Designing a minibinder against thioredoxin-like protein 4A

The target is thioredoxin-like protein 4A, with the sequence: MCLRRPHPSFPLPVPTRPGASRHPYLRGKARHPPARMSYMLPHLHNGWQVDQAILSEEDRVVVIRFGHDWDPTCMKMDEVLYSIAEKVKNFAVIYLVDITEVPDFNKMYELYDPCTVMFFFRNKHIMIDLGTGNNNKINWAMEDKQEMIDIIETVYRGARKGRGLVVSPKDYSTKYRY

The starting design is a 69-residue minibinder: MSPLETFIKMAENFIELYEDFLEMLAAFLSSSDDDDDEIERAELEHEKENLNFLYDRLIVRYRAIVAQQ

Here is the predicted structure of the unmutated complex.
Amino acid sequence: MCLRRPHPSFPLPVPTRPGASRHPYLRGKARHPPARMSYMLPHLHNGWQVDQAILSEEDRVVVIRFGHDWDPTCMKMDEVLYSIAEKVKNFAVIYLVDITEVPDFNKMYELYDPCTVMFFFRNKHIMIDLGTGNNNKINWAMEDKQEMIDIIETVYRGARKGRGLVVSPKDYSTKYRY
Amino acid sequence: MSPLETFIKMAENFIELYEDFLEMLAAFLSSSDDDDDEIERAELEHEKENLNFLYDRLIVRYRAIVAQQ
């Protein structure tokens, strides 16, 4: 089990509290452990690659997760995305983008959340009404595989008919009622 | 695909989407039904925003091609 590196400004402190009752923490790498499923999905490494990925698909939804492989919310989302990638391959393709490595879209798509999933079809961003008040993106860890499949399929069917906005089969507004 | 070929395809796609937007706009301006207007207005505004984003991306690509001369 990899220990996540605690940050910031703490290179030594846990085992140096009063008394040495704690084991020295030293766990191989000094960085975040790699996200387990993120490495199994294709990454885009610059704005050119993102533009080409979105342009290159005539008949499939391009699903992009913007964030970081080490972010806990992204790790949960990437687990779902990896698990469904084969099931949706006939109508969708999934890419991961690190928003620090590729900052080109941050202002344009307001990528201020730790994890953002967006949908594109034939070079258009496709909105989806999730009941949350934000139709541009999914910015939480959607943990249900079938719900994600249903959303991607809904985007696909609507976008093929020329729609720029589709309605999610499930209402997620309960997150805001709390 | 070469940078020039990609730019041309992006430009062709932009023109097609812009023509679609003009058709949506014309239909919207001829309509007076308030219920349909709100949904149609949201789609129209989003399509306009998409076109603005695509134009910016086109300009970035054009500048990259010119810089390689």

All structures and effects on binding described here are computed predictions, and none comes from a laboratory measurement.

Round 1. What do E47F, F53M and R61E, all in the binder's second helix, do to predicted affinity?

Result: They reduce it sharply, and the starting design stays. Originally, binder E47 forms a salt bridge with target K124, F53 rests against target M108 and Y109, and R61 lies on target W48 while pairing with target D51. The variant cannot be placed reliably on the target. Removing one charge and reversing another, beside an acidic target residue, is a plausible cause.

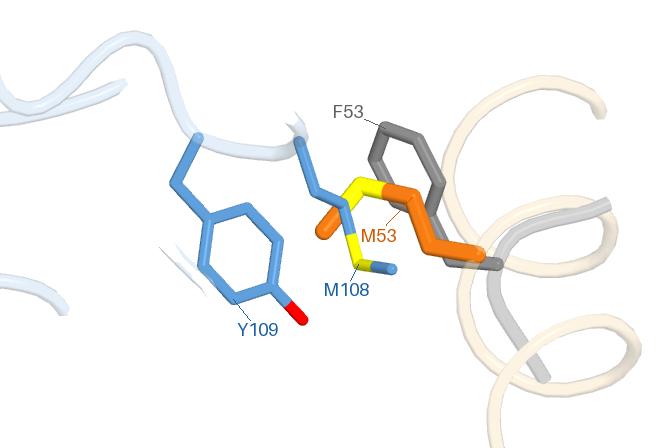
F53M overlaid on the earlier pose near target M108 and Y109, with the old side chain gray, the new one orange and target residues blue. Dashes in these pictures mark polar contacts in a single prediction; the text counts only contacts that most of the models share.

Round 2. Do P3F, N13H and F53L leave predicted binding better or worse than in the running best?

Result: Far worse, and they are dropped. In the first helix, binder P3 sits against target W48 and N13 hydrogen-bonds to target N123. Both become bulkier rings, while position 53 loses its ring. With no dependable model of the complex, the contacts cannot show which change matters.

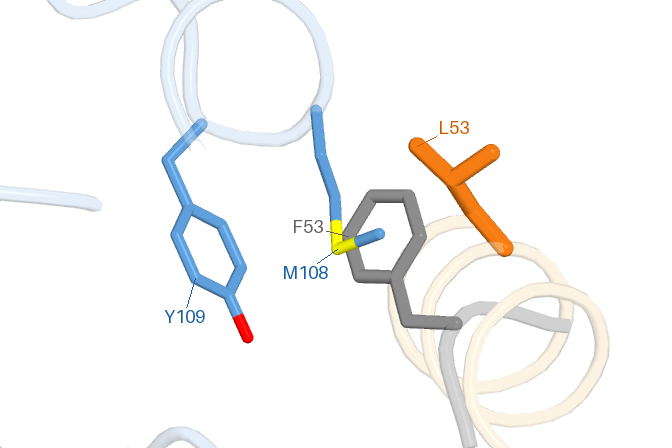
F53L overlaid on the earlier pose, beside target M108 and Y109.

Round 3. Does predicted binding survive F53L and R61L intact?

Result: No, it weakens, so neither is kept. Binder L53 still meets target M108 and Y109, as phenylalanine does. L61, however, only grazes target W48 and cannot form arginine's salt bridge with target D51. That lost pairing is the likelier cause, though the changes are not separated.

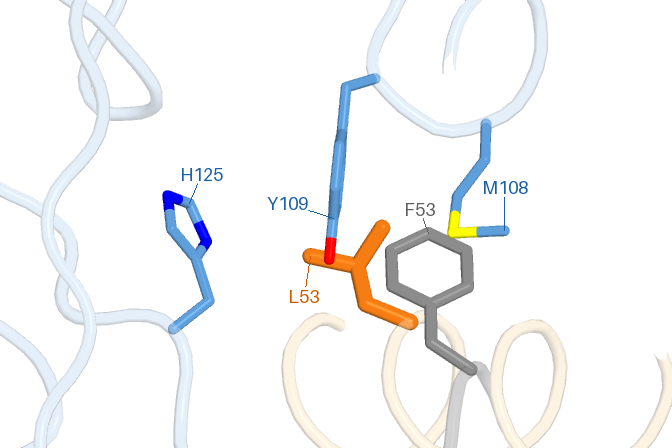
F53L with target M108, Y109 and H125.

Round 4. How do F53V and L54F, neighbors in the second helix, affect predicted affinity?

Result: They raise it, and this becomes the running best. The smaller binder V53 keeps the contact with target M108 and Y109, so that patch does not require an aromatic partner. Binder F54 settles against target N123, which leucine hardly reaches. The gain may come from this redistribution of bulk, but belongs to the pair.

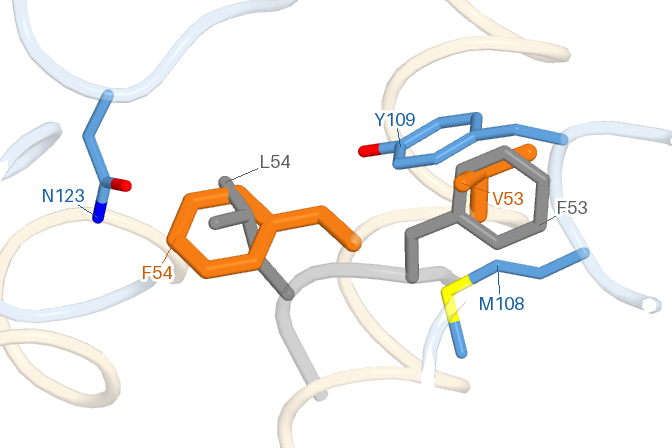
F53V and L54F with target M108, Y109 and N123.

Round 5. Is the binder predicted to hold the target better or worse with N13V, Y18Q and I39Y?

Result: Better, and all three are carried forward. Binder I39, in the second helix, has no lasting target contact, whereas Y39 lies against target R163 and L165 and hydrogen-bonds to the L165 backbone. Tyrosine suits such a site, offering a flat ring and a polar tip. Binder V13 packs against target N123, which asparagine by now only brushes, and position 18 stays off the interface.

Elsewhere, binder E43 gains a hydrogen bond to the target G164 backbone and R57 reaches target F105, while F54 and R57 lose their contacts with target N123. Y39 is the most visible addition, but is not tested alone.

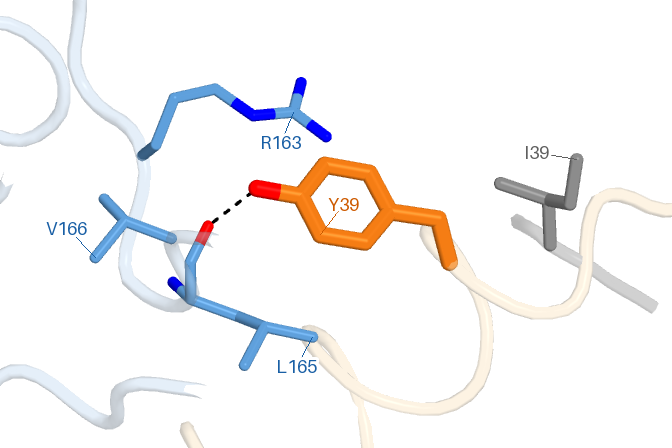
I39Y with target R163, L165 and V166.

Round 6. Does modelled binding hold up under T6Q, A42R and R57K?

Result: No, it weakens greatly, and the set is discarded. In the first helix, binder T6 touches target W48 and hydrogen-bonds to target Q52. Q6 keeps W48 and bonds to its backbone, but gives up Q52. Binder R42 only skims target D129, N135 and L165, much as alanine skims L165. K57 retains arginine's salt bridge to target D51 and its packing on target F105 and M108. Binder M1 also loses its bond to target Q52, and Y39 leaves target R163. These losses may contribute, but do not clearly explain so large a drop.

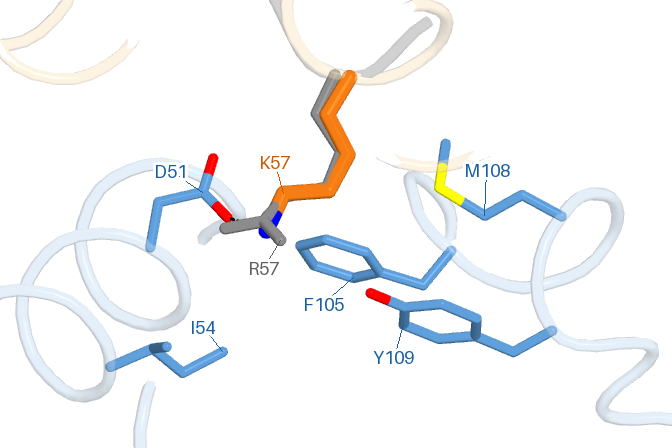
R57K with target D51, I54, F105, M108 and Y109.

Round 7. What happens to predicted affinity with M10I and Q68D?

Result: It falls, and the running best stands. Binder position 10, in the first helix, packs against target D51 and L55 with either side chain, and position 68 has no stable contact either way. Binder R61 loses a hydrogen bond to the target G47 backbone. Branched isoleucine may fit less easily than flexible methionine, but the contacts leave the cause open.

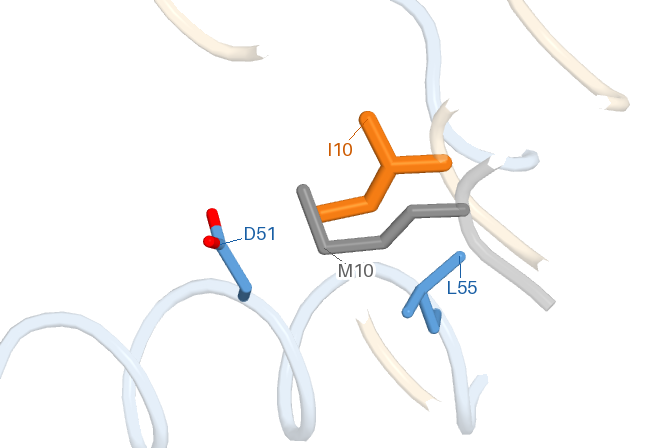
M10I with target D51 and L55.

Round 8. Do E43Q and N50Y, in the second helix, make for better or worse predicted binding?

Result: Worse, so both are left behind. Binder E43 forms a salt bridge with target R163 and a hydrogen bond to the G164 backbone, while neutral Q43 makes only glancing contact. Binder N50 bonds to the target H125 backbone. Y50 bonds to the target N123 backbone instead and spreads over N123, K124 and H125. Binder D20 gains a salt bridge to target K124, but Y39 slips off target R163. The new contacts apparently do not make up for those lost.

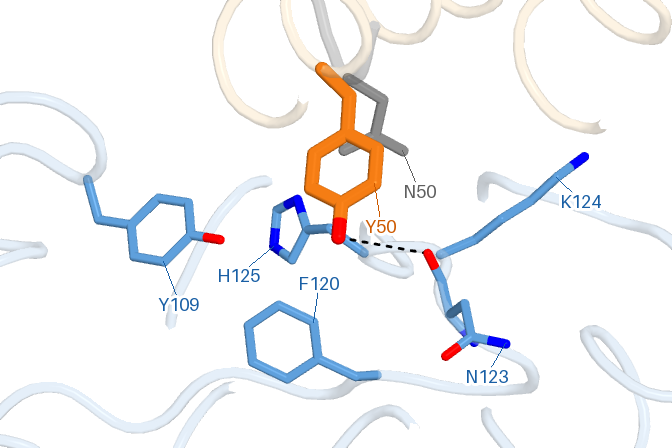
N50Y with target Y109, F120, N123, K124 and H125.

Round 9. Does predicted binding survive A42R on its own?

Result: Yes, and it improves, giving a new running best. Binder A42, in the second helix, scarcely reaches target L165. Arginine lays its long side chain against L165 and forms a salt bridge with target D129, which probably outweighs binder H46 losing contact with target G164. This suggests that the drop in round 6 comes from T6Q, R57K or the combination.

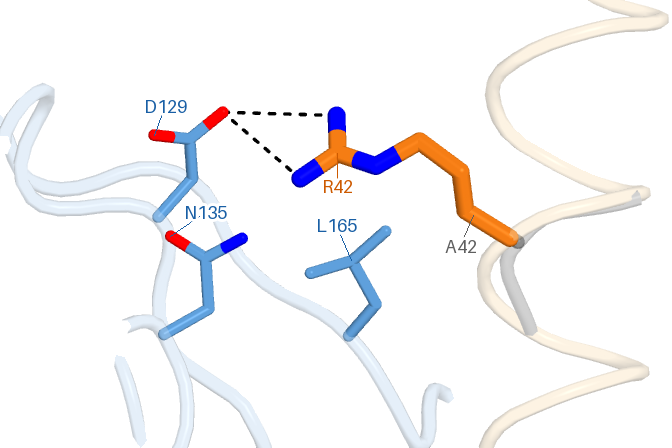
A42R with target D129, N135 and L165.

Round 10. What does A11Q do to predicted affinity?

Result: It leaves it about the same, and is not adopted. Neither side chain at this first-helix position holds a contact with the target, and both are comfortable in a helix, so little effect is to be expected.

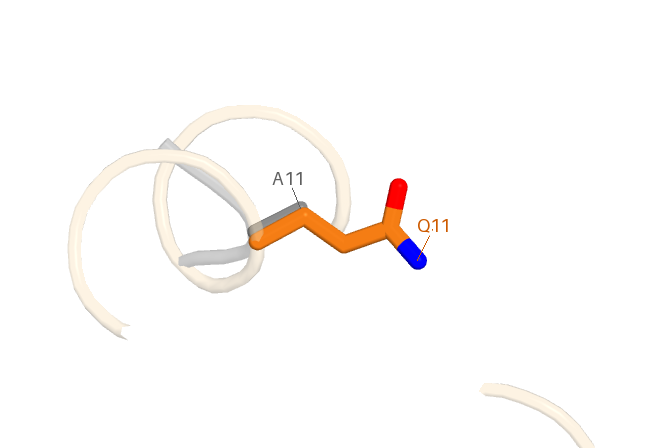
A11Q, with no target residue near enough to draw.

Round 11. Compared with the running best, is predicted binding better or worse after D56I and R57K?

Result: Far worse, and neither is retained. Binder D56 only brushes target M108, but R57 pairs with target D51 and packs against target F105 and M108. The variant yields no trustworthy complex. R57K has now accompanied two large drops, hinting that arginine's broad, flat charged group matters here, although lysine is never tried alone.

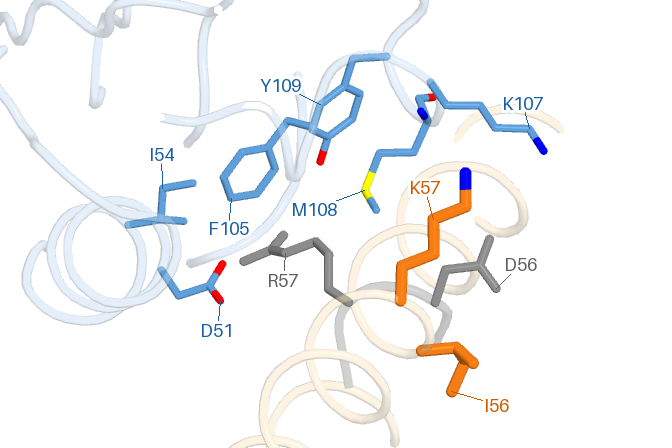
R57K and D56I overlaid on the earlier pose, with target D51, F105, M108 and Y109 among the nearby residues.

Round 12. Does predicted binding come through I65V intact?

Result: Yes, it is about equal, and I65 stays. Near the end of the second helix, isoleucine packs against target W48, which the shorter valine only just reaches. This contact seems to contribute little.

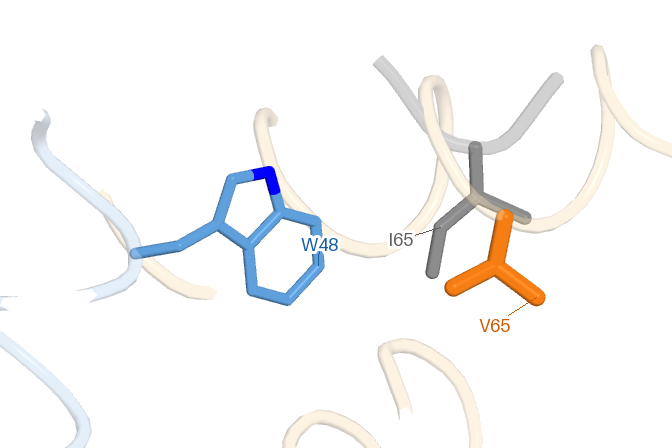
I65V beside target W48.

Round 13. What is the predicted effect of E43L on affinity?

Result: It reduces it, so glutamate remains. Binder L43 still packs against target G164 and L165, but loses target R163, salt bridge included, and the hydrogen bond to the G164 backbone. This isolated change agrees with round 8: neither a neutral amide nor a hydrophobic side chain appears to replace the acid.

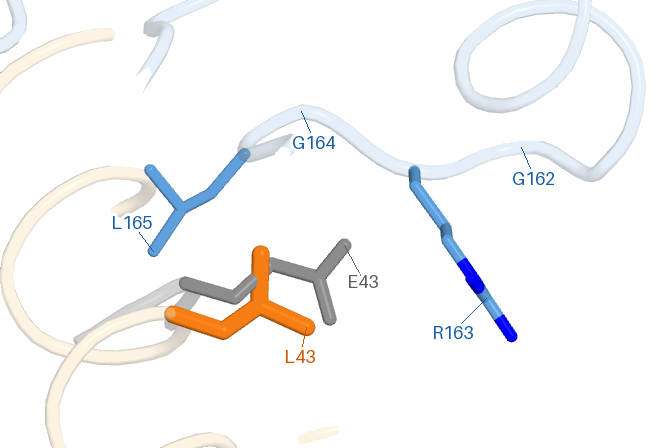
E43L with target G162, R163, G164 and L165.

Round 14. Does M1Y, at the binder's N-terminus, leave predicted binding better or worse?

Result: Worse, and it is set aside. Both residues hydrogen-bond to target Q52 through their backbone, but only methionine also packs against it. Its flexible chain presumably settles where a rigid ring does not.

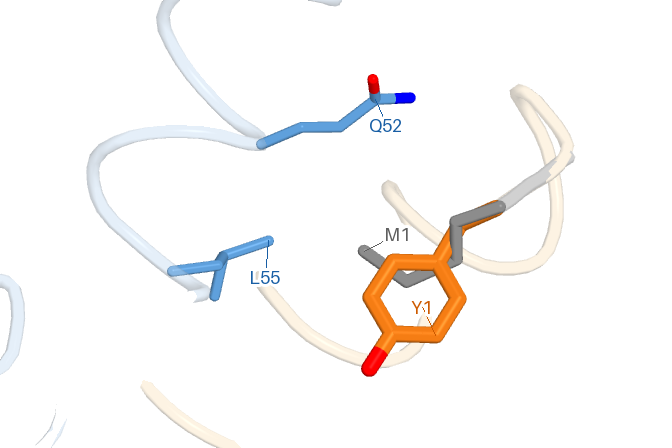
M1Y with target Q52 and L55.

Round 15. Does modelled binding withstand E40M, R61M and I65Y?

Result: No, it weakens, and the running best is unchanged. Binder R61 packs against target G47 and W48, bonds to the G47 backbone, and forms salt bridges with target D51 and D104. M61 keeps only W48. Binder Y65 loses isoleucine's contact with W48, and position 40 stays clear of the target. Binder M1, P3 and T6 also lose contacts around target W48 and Q52, despite gains elsewhere for binder D20, F54 and R57. The missing charge at 61 is a likely contributor.

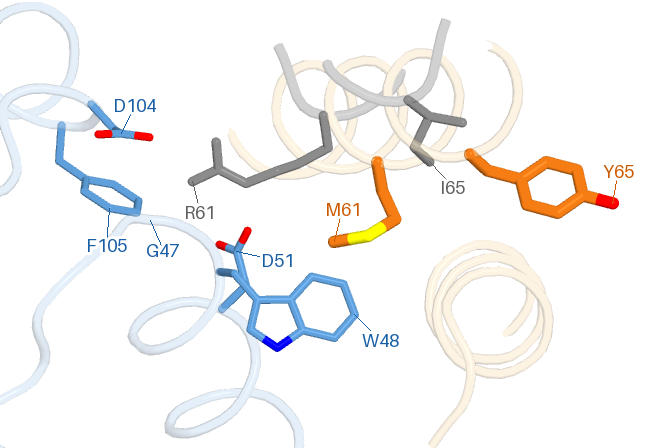
R61M and I65Y with target G47, W48, D51, D104 and F105.

Round 16. What do P3I, Y39W and E47D do to predicted affinity?

Result: They reduce it steeply, and none is kept. All three positions touch the target: binder P3 at W48, Y39 at R163 and L165, and E47 at K124. Tryptophan lacks tyrosine's hydroxyl, and aspartate has less reach than glutamate, but the variant's placement is too uncertain to confirm either explanation.

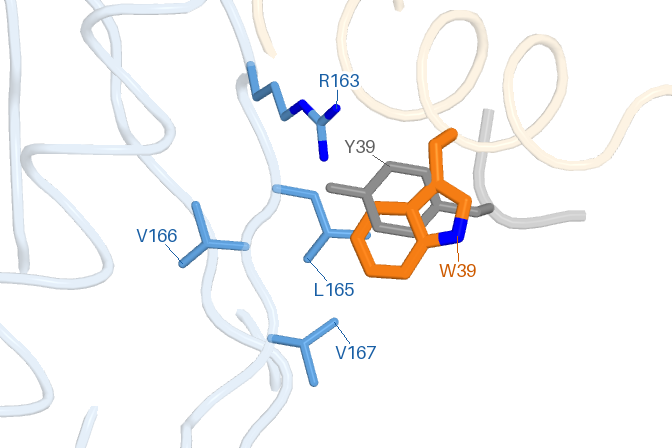
Y39W with target R163, L165, V166 and V167.

Round 17. Is predicted binding better or worse with R61M and A64G?

Result: Worse, so both are dropped. Binder M61 makes only faint contact with target W48 and D51, losing arginine's polar links. G64 gives up alanine's slight touch on W48 and may loosen the helix. Binder R57 picks up target G47 and D104, but T6 and I65 come away from W48. Every replacement of R61 accompanies a decline, though always alongside other changes.

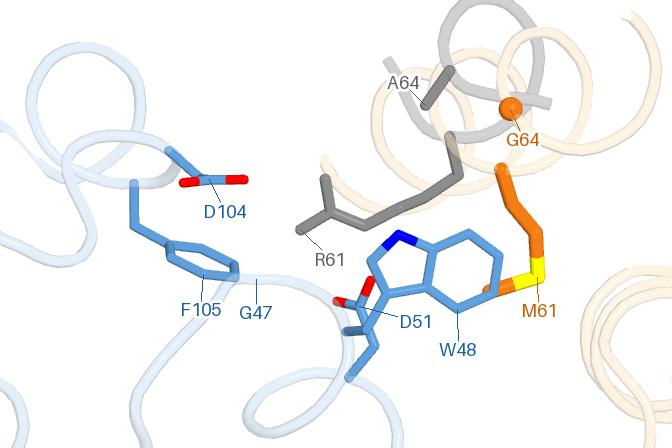
R61M and A64G with target G47, W48, D51, D104 and F105.

The best design overall comes from round 9 and carries N13V, Y18Q, I39Y, A42R, F53V and L54F. It is predicted to bind far better than the start, with a confidently modelled interface.

Its sequence is: MSPLETFIKMAEVFIELQEDFLEMLAAFLSSSDDDDDEYERRELEHEKENLNVFYDRLIVRYRAIVAQQ

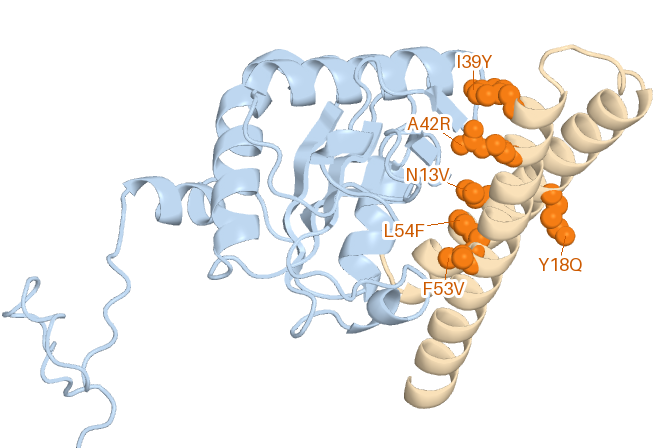
The final complex, with the target pale blue, the binder pale orange and side chains that differ from the start as orange spheres.

For this target, the predictions favor a second helix with well-placed, complementary charges. Single changes give the firmest evidence: arginine at binder 42 for target D129, and glutamate at 43 for target R163. Combined changes also support arginines at 57 and 61 by target D51, with R61 reaching target D104 as well, and glutamate at 47 for target K124.

Around these, the favored design has tyrosine at binder 39 against target R163 and L165, valine at 53 against target M108 and Y109, and H46 and N50 hydrogen-bonding to the target H125 backbone. At the binder's N-terminal end, M1, P3, T6 and M10 cover target W48, Q52 and L55, while V13 and L17 meet target N123 and K124. Binder position 11 tolerates glutamine and 65 tolerates valine.

The predictions argue against removing the charge at binder 43 or 61 and against tyrosine at position 1. Less directly, they warn against assuming that a like-charged substitute, such as lysine at 57 or aspartate at 47, will do the same job.